The target is the TFIIS central domain of the putative transcription elongation factor S-II from Caenorhabditis elegans.

Target sequence: TRLKSAQLLLSALRFGDMPQGTLDPEELAVQIEEKLYSVHRDTNKSYSAAVRSRIFNLRDKKNLALRENVLTGVVRAEKFATMTSEEMASAEIREMRDKFTKEAILEHQMSVQQGT

Starting minibinder sequence: ESLREELREALKVPPEAEKVMRPLRPEFLALAERLERIPDEKLREAIDKIRLGREIFAELNEDADEDDAEDNAEFLEEIWRQILREVREELAAQ

In silico complex, binder last:
Amino acid sequence: TRLKSAQLLLSALRFGDMPQGTLDPEELAVQIEEKLYSVHRDTNKSYSAAVRSRIFNLRDKKNLALRENVLTGVVRAEKFATMTSEEMASAEIREMRDKFTKEAILEHQMSVQQGT
Amino acid sequence: ESLREELREALKVPPEAEKVMRPLRPEFLALAERLERIPDEKLREAIDKIRLGREIFAELNEDADEDDAEDNAEFLEEIWRQILREVREELAAQ
Repeated sequence: TRLKSAQLLLSALRFGDMPQGTLDPEELAVQIEEKLYSVHRDTNKSYSAAVRSRIFNLRDKKNLALRENVLTGVVRAEKFATMTSEEMASAEIREMRDKFTKEAILEHQMSVQQGT
Repeated sequence: ESLREELREALKVPPEAEKVMRPLRPEFLALAERLERIPDEKLREAIDKIRLGREIFAELNEDADEDDAEDNAEFLEEIWRQILREVREELAAQ
């Protein structure tokens, strides 16, 4: 089960163009699987669900940034293994959203100062 | 036109996935009647995700026992129901 999980994760990481500056996808697949096993403590249903979810999101053509971010180390394997499906589904949008959120916080802080 | 045909083709699933698709197919076909209201980009995303779910399901089931096969079917249903929700939300935004 764990070997198959790692193979499927590796296949998902290789599902497309390989950007320059990528880490070793075989090592990444192993690292991701190891963290998933550690977090879920077994190859139980939650472990299997987490593996399936990551495979889906890595191969999702709408979310190419996720795969690239994992391959280049922008999203570390350990972080990727613990991301929620919402976080994974919007990895590229999340990065833009994080920028936007920081700007919104600054605007909120400035707005409070101006409104006093 | 061709996206509508691609949707119909994506709903033609292998026998092992038919049990999951059978209750969902009417819901997808009901949405197909409103395809002109869905942007082509969003419809293509939905079609790609339907196919992706089917492909991953097939890969997961290659050596799966009965317990794993049931869990994989639940995953596939969850994915396809999420697609339905997203398309319905898109239609509601129209």

All structures and binding outcomes here were computed from models of the complex, not measured.

## Round 1

The starting design, the first parent, received E45Y/D63Y/N72D/I79L. Binder Glu45 had formed a salt bridge with target Lys62, Asp63 had grazed target Lys4, Asn72 had hydrogen-bonded to target Arg52, and Ile79 had rested against target Phe56.

Where these substitutions were made, predicted affinity fell. The binder could not be placed reliably, and no single substitution could be blamed.

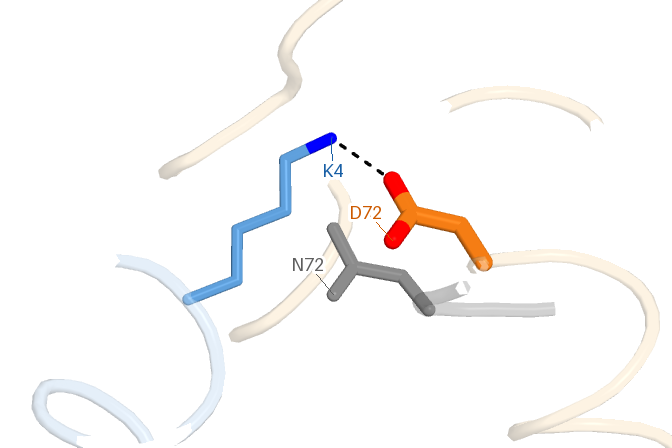
N72D near target Lys4, with the old binder laid onto the new pose, the old side chain gray, the new one orange and target residues blue. These views use one predicted model apiece and draw its polar contacts as dashes; only those that persist from model to model count as bonds in the text.

## Round 2

Next came L52D/D63W/D71Y. Binder Leu52 had lain against target Phe56, Arg59 and Asp60, Asp63 had brushed target Lys4, and Asp71 had paired with target Lys45.

In this binder, the combination sharply reduced predicted binding. No dependable pose emerged, though a carboxylate at position 52 would plausibly sit badly beside the target's aromatic ring and aspartate.

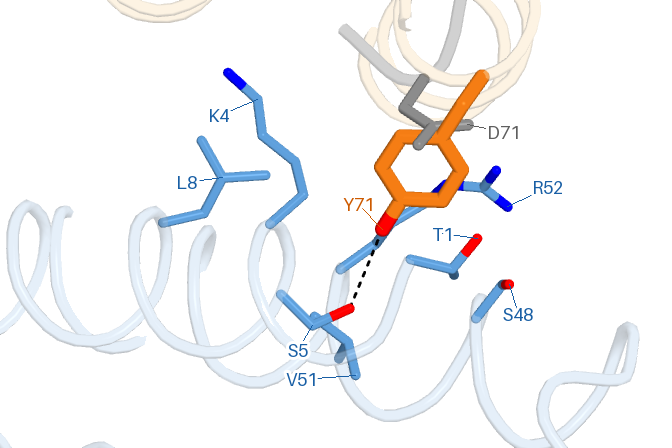
D71Y with target residues including Lys4, Ser48 and Arg52, the old binder overlaid on the new pose.

## Round 3

L52R/N72L replaced the binder leucine beside target Phe56 and the asparagine bonded to target Arg52.

This variant was predicted to be a weaker binder than the parent. Its placement was uncertain, but a leucine side chain cannot hydrogen-bond, which may have contributed at position 72.

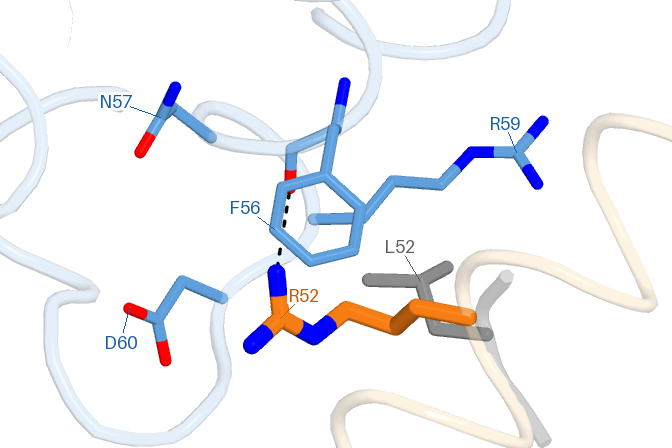
L52R with target Phe56, Asn57, Arg59 and Asp60.

## Round 4

L60T/I79V shortened binder Leu60, which had touched target Arg52 and shared a backbone hydrogen bond with target Lys4, and Ile79, which had met target Phe56.

Modelled with the target, the variant seemed no different as a binder, and the parent stayed. Binder Thr60 touched target Leu8 and hydrogen-bonded to target Arg52, while Val79 still reached target Phe56. Modest trimming was apparently tolerable with these neighbours still engaged.

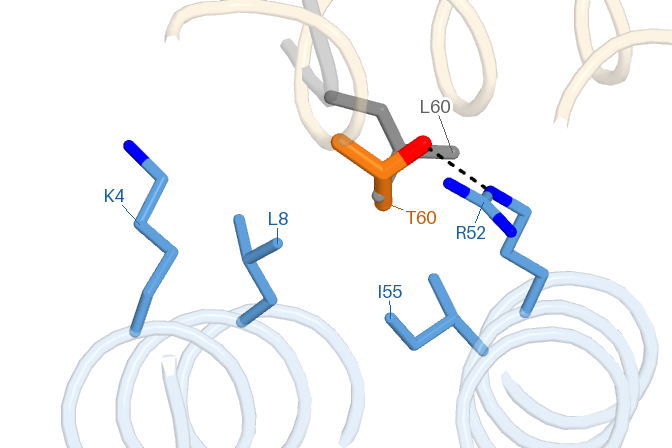
L60T with target Lys4, Leu8, Arg52 and Ile55.

## Round 5

E1M/L24Y/I38L/W80F changed binder residues that had no lasting contact with the target.

Under these substitutions, predicted affinity went up slightly, and the variant became the parent. The new residues also stayed off the target. Elsewhere, binder Phe75 gained contact with target Phe56, and binder Glu41 lost its salt bridge to target Lys62. Any benefit was probably indirect.

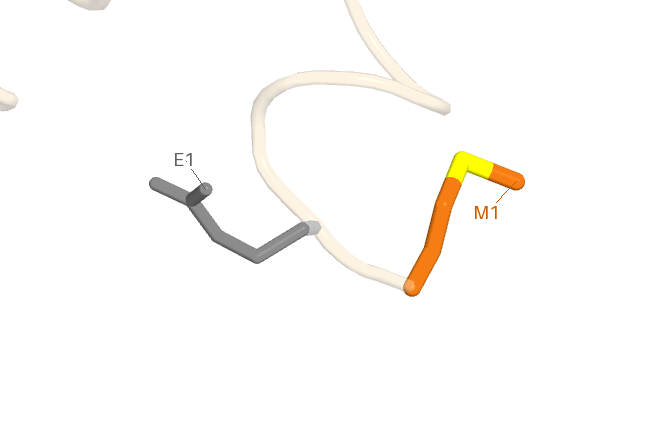
E1M, with the old binder overlaid on the new pose and no target residue near enough to draw.

## Round 6

D71Y was made alone, replacing the aspartate in binder helix 5 that had formed a salt bridge with target Lys45.

With this substitution, predicted affinity climbed, giving a new parent. Binder Tyr71 lay against target Lys45 and Ser48, and binder Leu60 gained contact with target Leu8. Lysine has a long hydrocarbon stem, and covering it with a ring may have been worth more than an exposed charge pair. In round 2, the accompanying substitutions had probably masked this benefit.

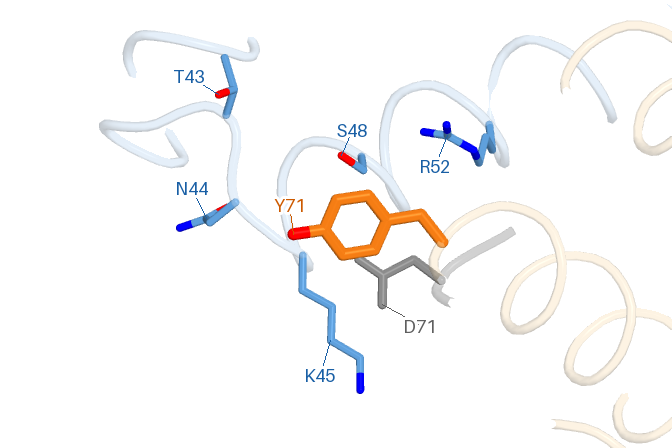
D71Y with target Thr43, Asn44, Lys45, Ser48 and Arg52.

## Round 7

In A46R/Y71D/I83V, only binder Tyr71 had been in steady contact, with target Lys45 and Ser48.

In this binder, the set reduced predicted binding. Binder Asp71 recovered its salt bridge but did not touch target Ser48, and binder Arg46 sat near the likewise positive target Lys62. Both the missing ring and repulsion could have contributed.

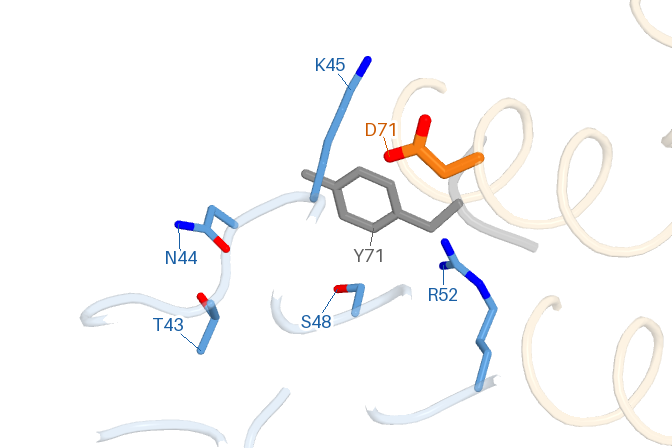
Y71D with target residues including Lys45, Ser48 and Arg52.

## Round 8

A30G/K49R/L84R followed. Binder Lys49, in helix 4, had leaned on target Phe56, while Ala30 and Leu84 had no steady target partner.

The variant was predicted to bind slightly more strongly than the parent and replaced it. Binder Arg49 formed a salt bridge with target Asp60. Arginine's broad charged group suits a carboxylate, although its contribution was not isolated.

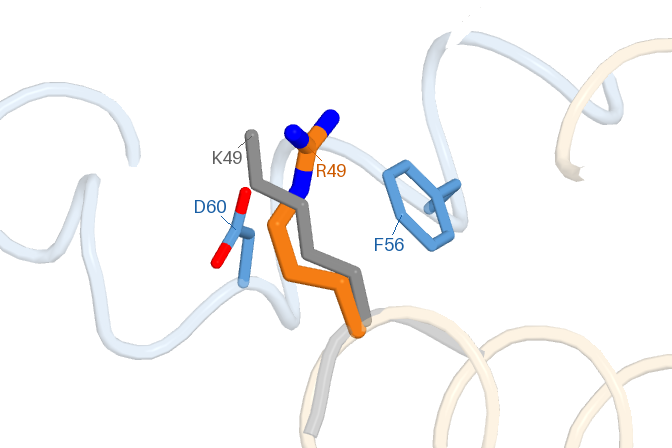
K49R with target Phe56 and Asp60.

## Round 9

D48R/Y71D/N72L altered binder Asp48, which lacked a steady contact, Tyr71, which had covered target Lys45 and Ser48, and Asn72, the partner of target Arg52.

In the modelled complex, this variant appeared to be a weaker binder. Binder Arg48 paired with target Asp60 but approached the positive target Lys61. Binder Asp71 paired with target Lys45 and Arg52, and Leu72 disengaged. The added salt bridges apparently could not make up for the lost ring and hydrogen bond.

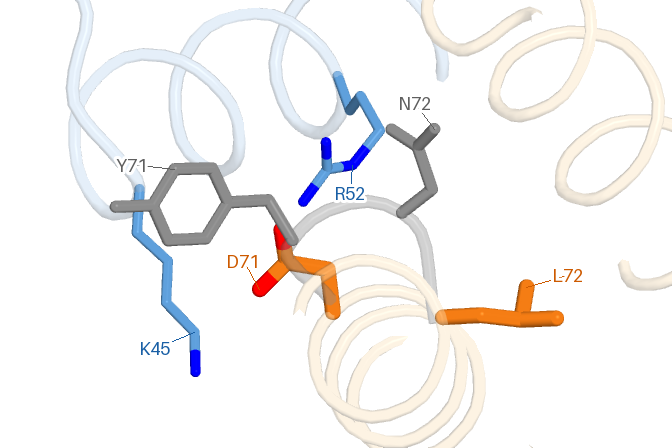
Y71D/N72L with target Lys45 and Arg52, the old binder overlaid on the new pose.

## Round 10

L52R/A64D/Y71D replaced binder Leu52, against target Phe56, Arg59 and Asp60; Ala64, just within reach of target Lys4; and Tyr71, against target Lys45 and Ser48.

Under these substitutions, computed affinity went down. Binder Arg52 kept the leucine's neighbours and formed a salt bridge with target Asp60, while binder Arg49 lost its own. Binder Asp71 bonded to target Lys45 and Ser48. Merely relocating a salt bridge probably did little to offset losing the tyrosine.

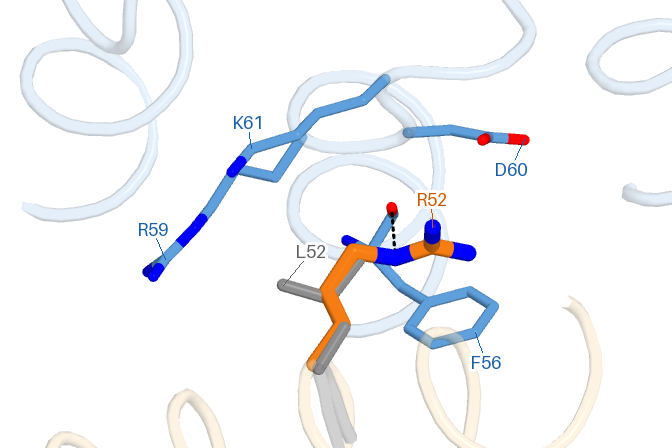
L52R with target Phe56, Arg59, Asp60 and Lys61.

## Round 11

N72E changed only the binder asparagine that had hydrogen-bonded to target Arg52.

Where it was made, predicted affinity dropped steeply. Although glutamate can pair with arginine, binder Glu72 found no steady partner. The pose shifted, and binder Glu59 lost its salt bridge to target Arg59. The site seemed to prefer a short, neutral amide, consistent with the earlier aspartate and leucine variants.

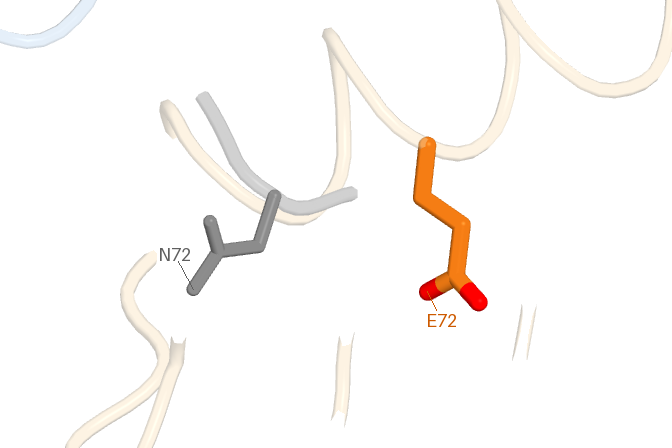
N72E, with the old binder overlaid on the new pose and no target residue within drawing range.

## Round 12

In V20A/L60Y/R88E, only binder Leu60 had a steady place at the interface, against target Leu8 and Arg52.

In this binder, the substitutions greatly reduced predicted binding. Binder Tyr60 additionally reached target Val51 and Ile55, but binder Ile56 left target Arg59 and Tyr71 left target Ser48. The bulky ring may have disturbed the surrounding fit, though the other substitutions could have acted through the binder's fold.

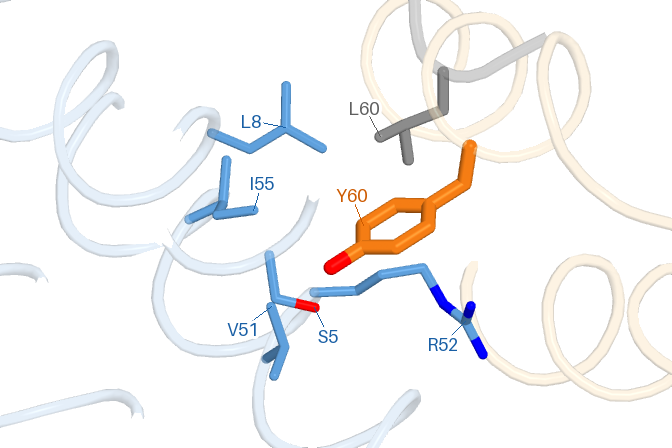
L60Y with target Ser5, Leu8, Val51, Arg52 and Ile55.

## Round 13

R49Q/Y71E removed the binder arginine paired with target Asp60 and the tyrosine lying along target Lys45 and Ser48.

This variant was a weaker predicted binder than the parent. Binder Gln49 touched target Phe56 and hydrogen-bonded to target Asp60, while Glu71 touched target Lys45 and hydrogen-bonded to target Ser48. These contacts seemingly did not match the salt bridge and ring together.

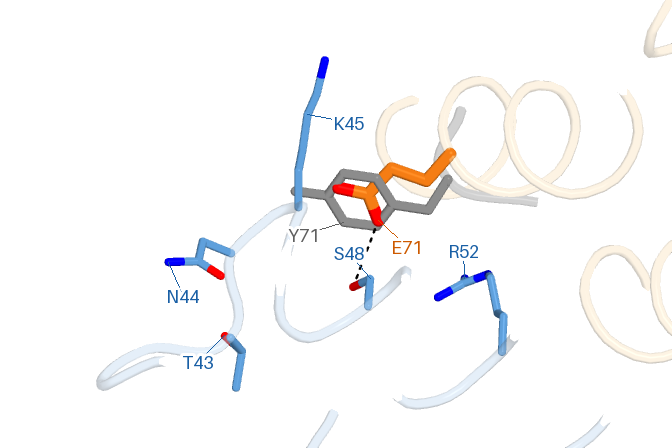
Y71E with target residues including Asn44, Lys45 and Ser48.

## Round 14

R49K/Y71D/F80W restored starting residues. Binder Arg49 had paired with target Asp60, Tyr71 had met target Lys45 and Ser48, and Phe80 had no regular contact.

Modelled with the target, the variant seemed to bind more weakly. Binder Lys49 still paired with target Asp60, and Asp71 paired with target Lys45. Given round 6, losing the tyrosine was the likeliest cause.

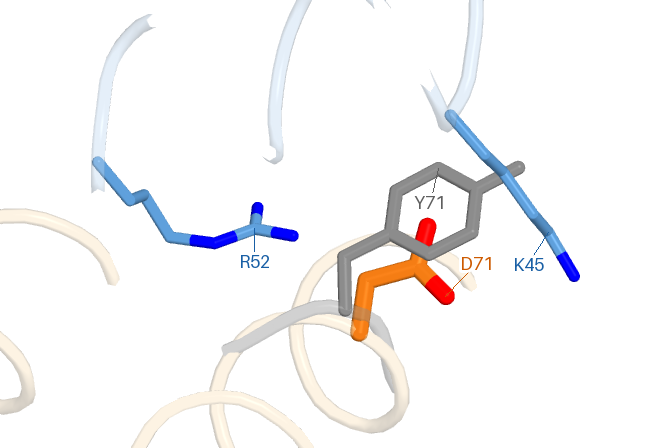
Y71D with target Lys45 and Arg52, the old binder superimposed on the new pose.

## Round 15

D68E/E77L changed binder helix 5, where Asp68 had formed salt bridges with target Lys4 and Arg52 and Glu77 had no steady target partner.

Under this pair, predicted affinity went up, and the variant became the parent. Binder Glu68 only skimmed target Thr1, Lys4 and Arg52, and Leu77 stayed off the interface, so the contacts did not explain the gain. Glutamate favors helices more than aspartate does, which offers one possible reason.

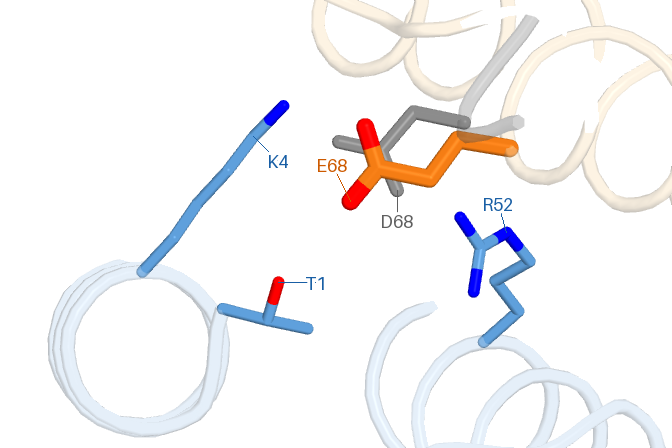
D68E with target Thr1, Lys4 and Arg52.

## Round 16

R49H/L52Y/N72D replaced binder Arg49 and Leu52, which had both touched target Phe56 and Asp60, and Asn72, which had bonded to target Arg52.

With these substitutions, predicted affinity plunged. No trustworthy pose was available to show why, but the result fitted the earlier losses in variants altering Leu52 or Asn72.

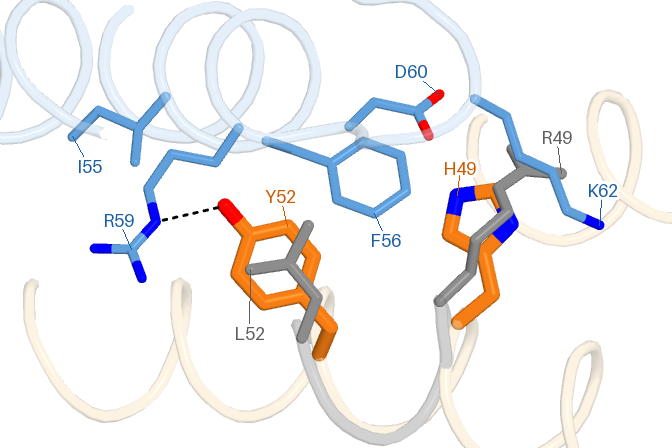
R49H/L52Y with target Ile55, Phe56, Arg59, Asp60 and Lys62.

## Round 17

E59K/E74Y replaced binder glutamates that had formed salt bridges with target Arg59 and Lys45, respectively.

In this binder, the pair severely reduced predicted binding. The complex could not be modelled with confidence. Removing acids and adding a lysine opposite a positively charged surface was a plausible cause.

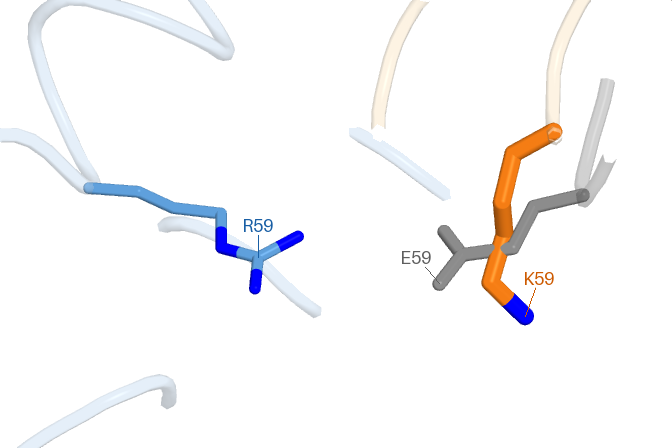
E59K with target Arg59.

## Round 18

I56M/L60S/E74Q altered binder Ile56, nestled against target Ile55, Phe56 and Arg59; Leu60, against target Leu8 and Arg52; and Glu74, paired with target Lys45.

The variant was predicted to be far weaker than the parent. Its pose was unresolved, though poorer nonpolar packing and the missing charge could both have mattered.

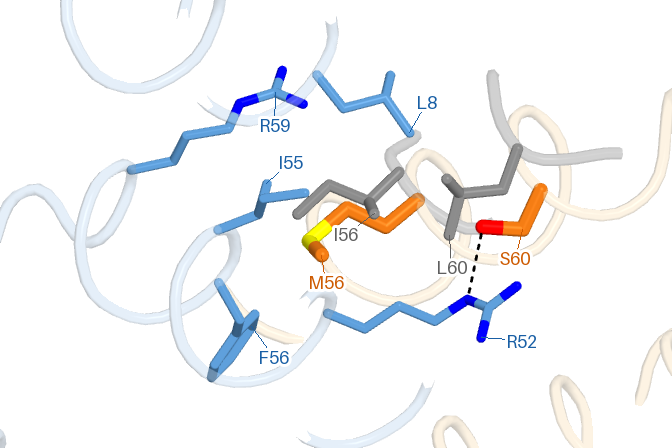
I56M/L60S with target Leu8, Arg52, Ile55, Phe56 and Arg59.

## Round 19

R54F replaced an arginine in binder helix 4 that had no consistent target contact.

In the modelled complex, the variant seemed to bind about as well as the parent, which was retained. Binder Phe54 also stayed clear of the target. Binder Arg49 lost its hold on target Asp60 while Tyr71 gained contact with target Arg52, among shifts that may have cancelled out.

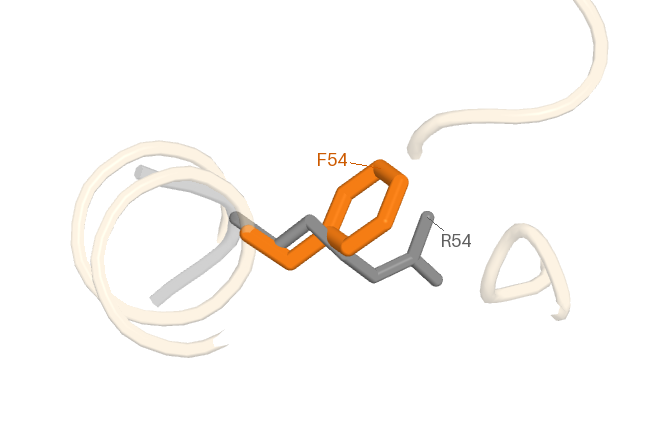
R54F, with no target residue close enough to show.

## The final design and what the predictions favor

The best design came from round 15 and carried E1M/L24Y/A30G/I38L/K49R/D68E/D71Y/E77L/W80F/L84R. It was predicted to bind far better than the start, with moderate confidence in its modelled interface.

Final sequence: MSLREELREALKVPPEAEKVMRPYRPEFLGLAERLERLPDEKLREAIDRIRLGREIFAELNEDADEDEAEYNAEFLLEIFRQIRREVREELAAQ

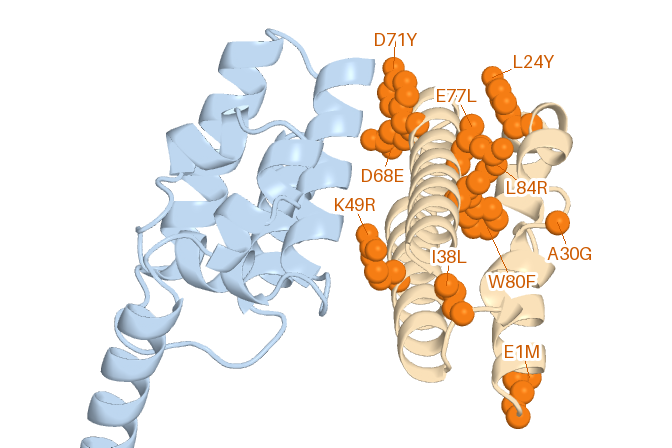
The final complex, with the target pale blue, the binder pale orange and side chains that differ from the start as orange spheres.

Binder helices 4 and 5 carried most of the interface. The predictions favor a nonpolar centre, with binder Leu52, Ile56, Phe75 and Ile79 around target Phe56, and Leu60 against target Leu8 and Arg52. Threonine at 60 and valine at 79 were tolerated together. The firmest evidence, from single substitutions, supports tyrosine at binder position 71, along target Lys45 and Ser48, and asparagine at 72, bonded to target Arg52.

Around that centre, the favored design offered complementary charges: binder Glu55 and Glu59 to target Arg59, Asp63 to target Lys4, Glu74 to target Lys45, and Arg49 to target Asp60. None was tested alone.

The predictions argue against acids at binder positions 71 and 72, despite the nearby positive charges. Less certainly, since the substitutions came in groups, they also disfavor charged or aromatic residues at 52, tyrosine or serine at 60, and removing the glutamates at 59 and 74. On this surface, they favor preserving a close fit over simply adding salt bridges.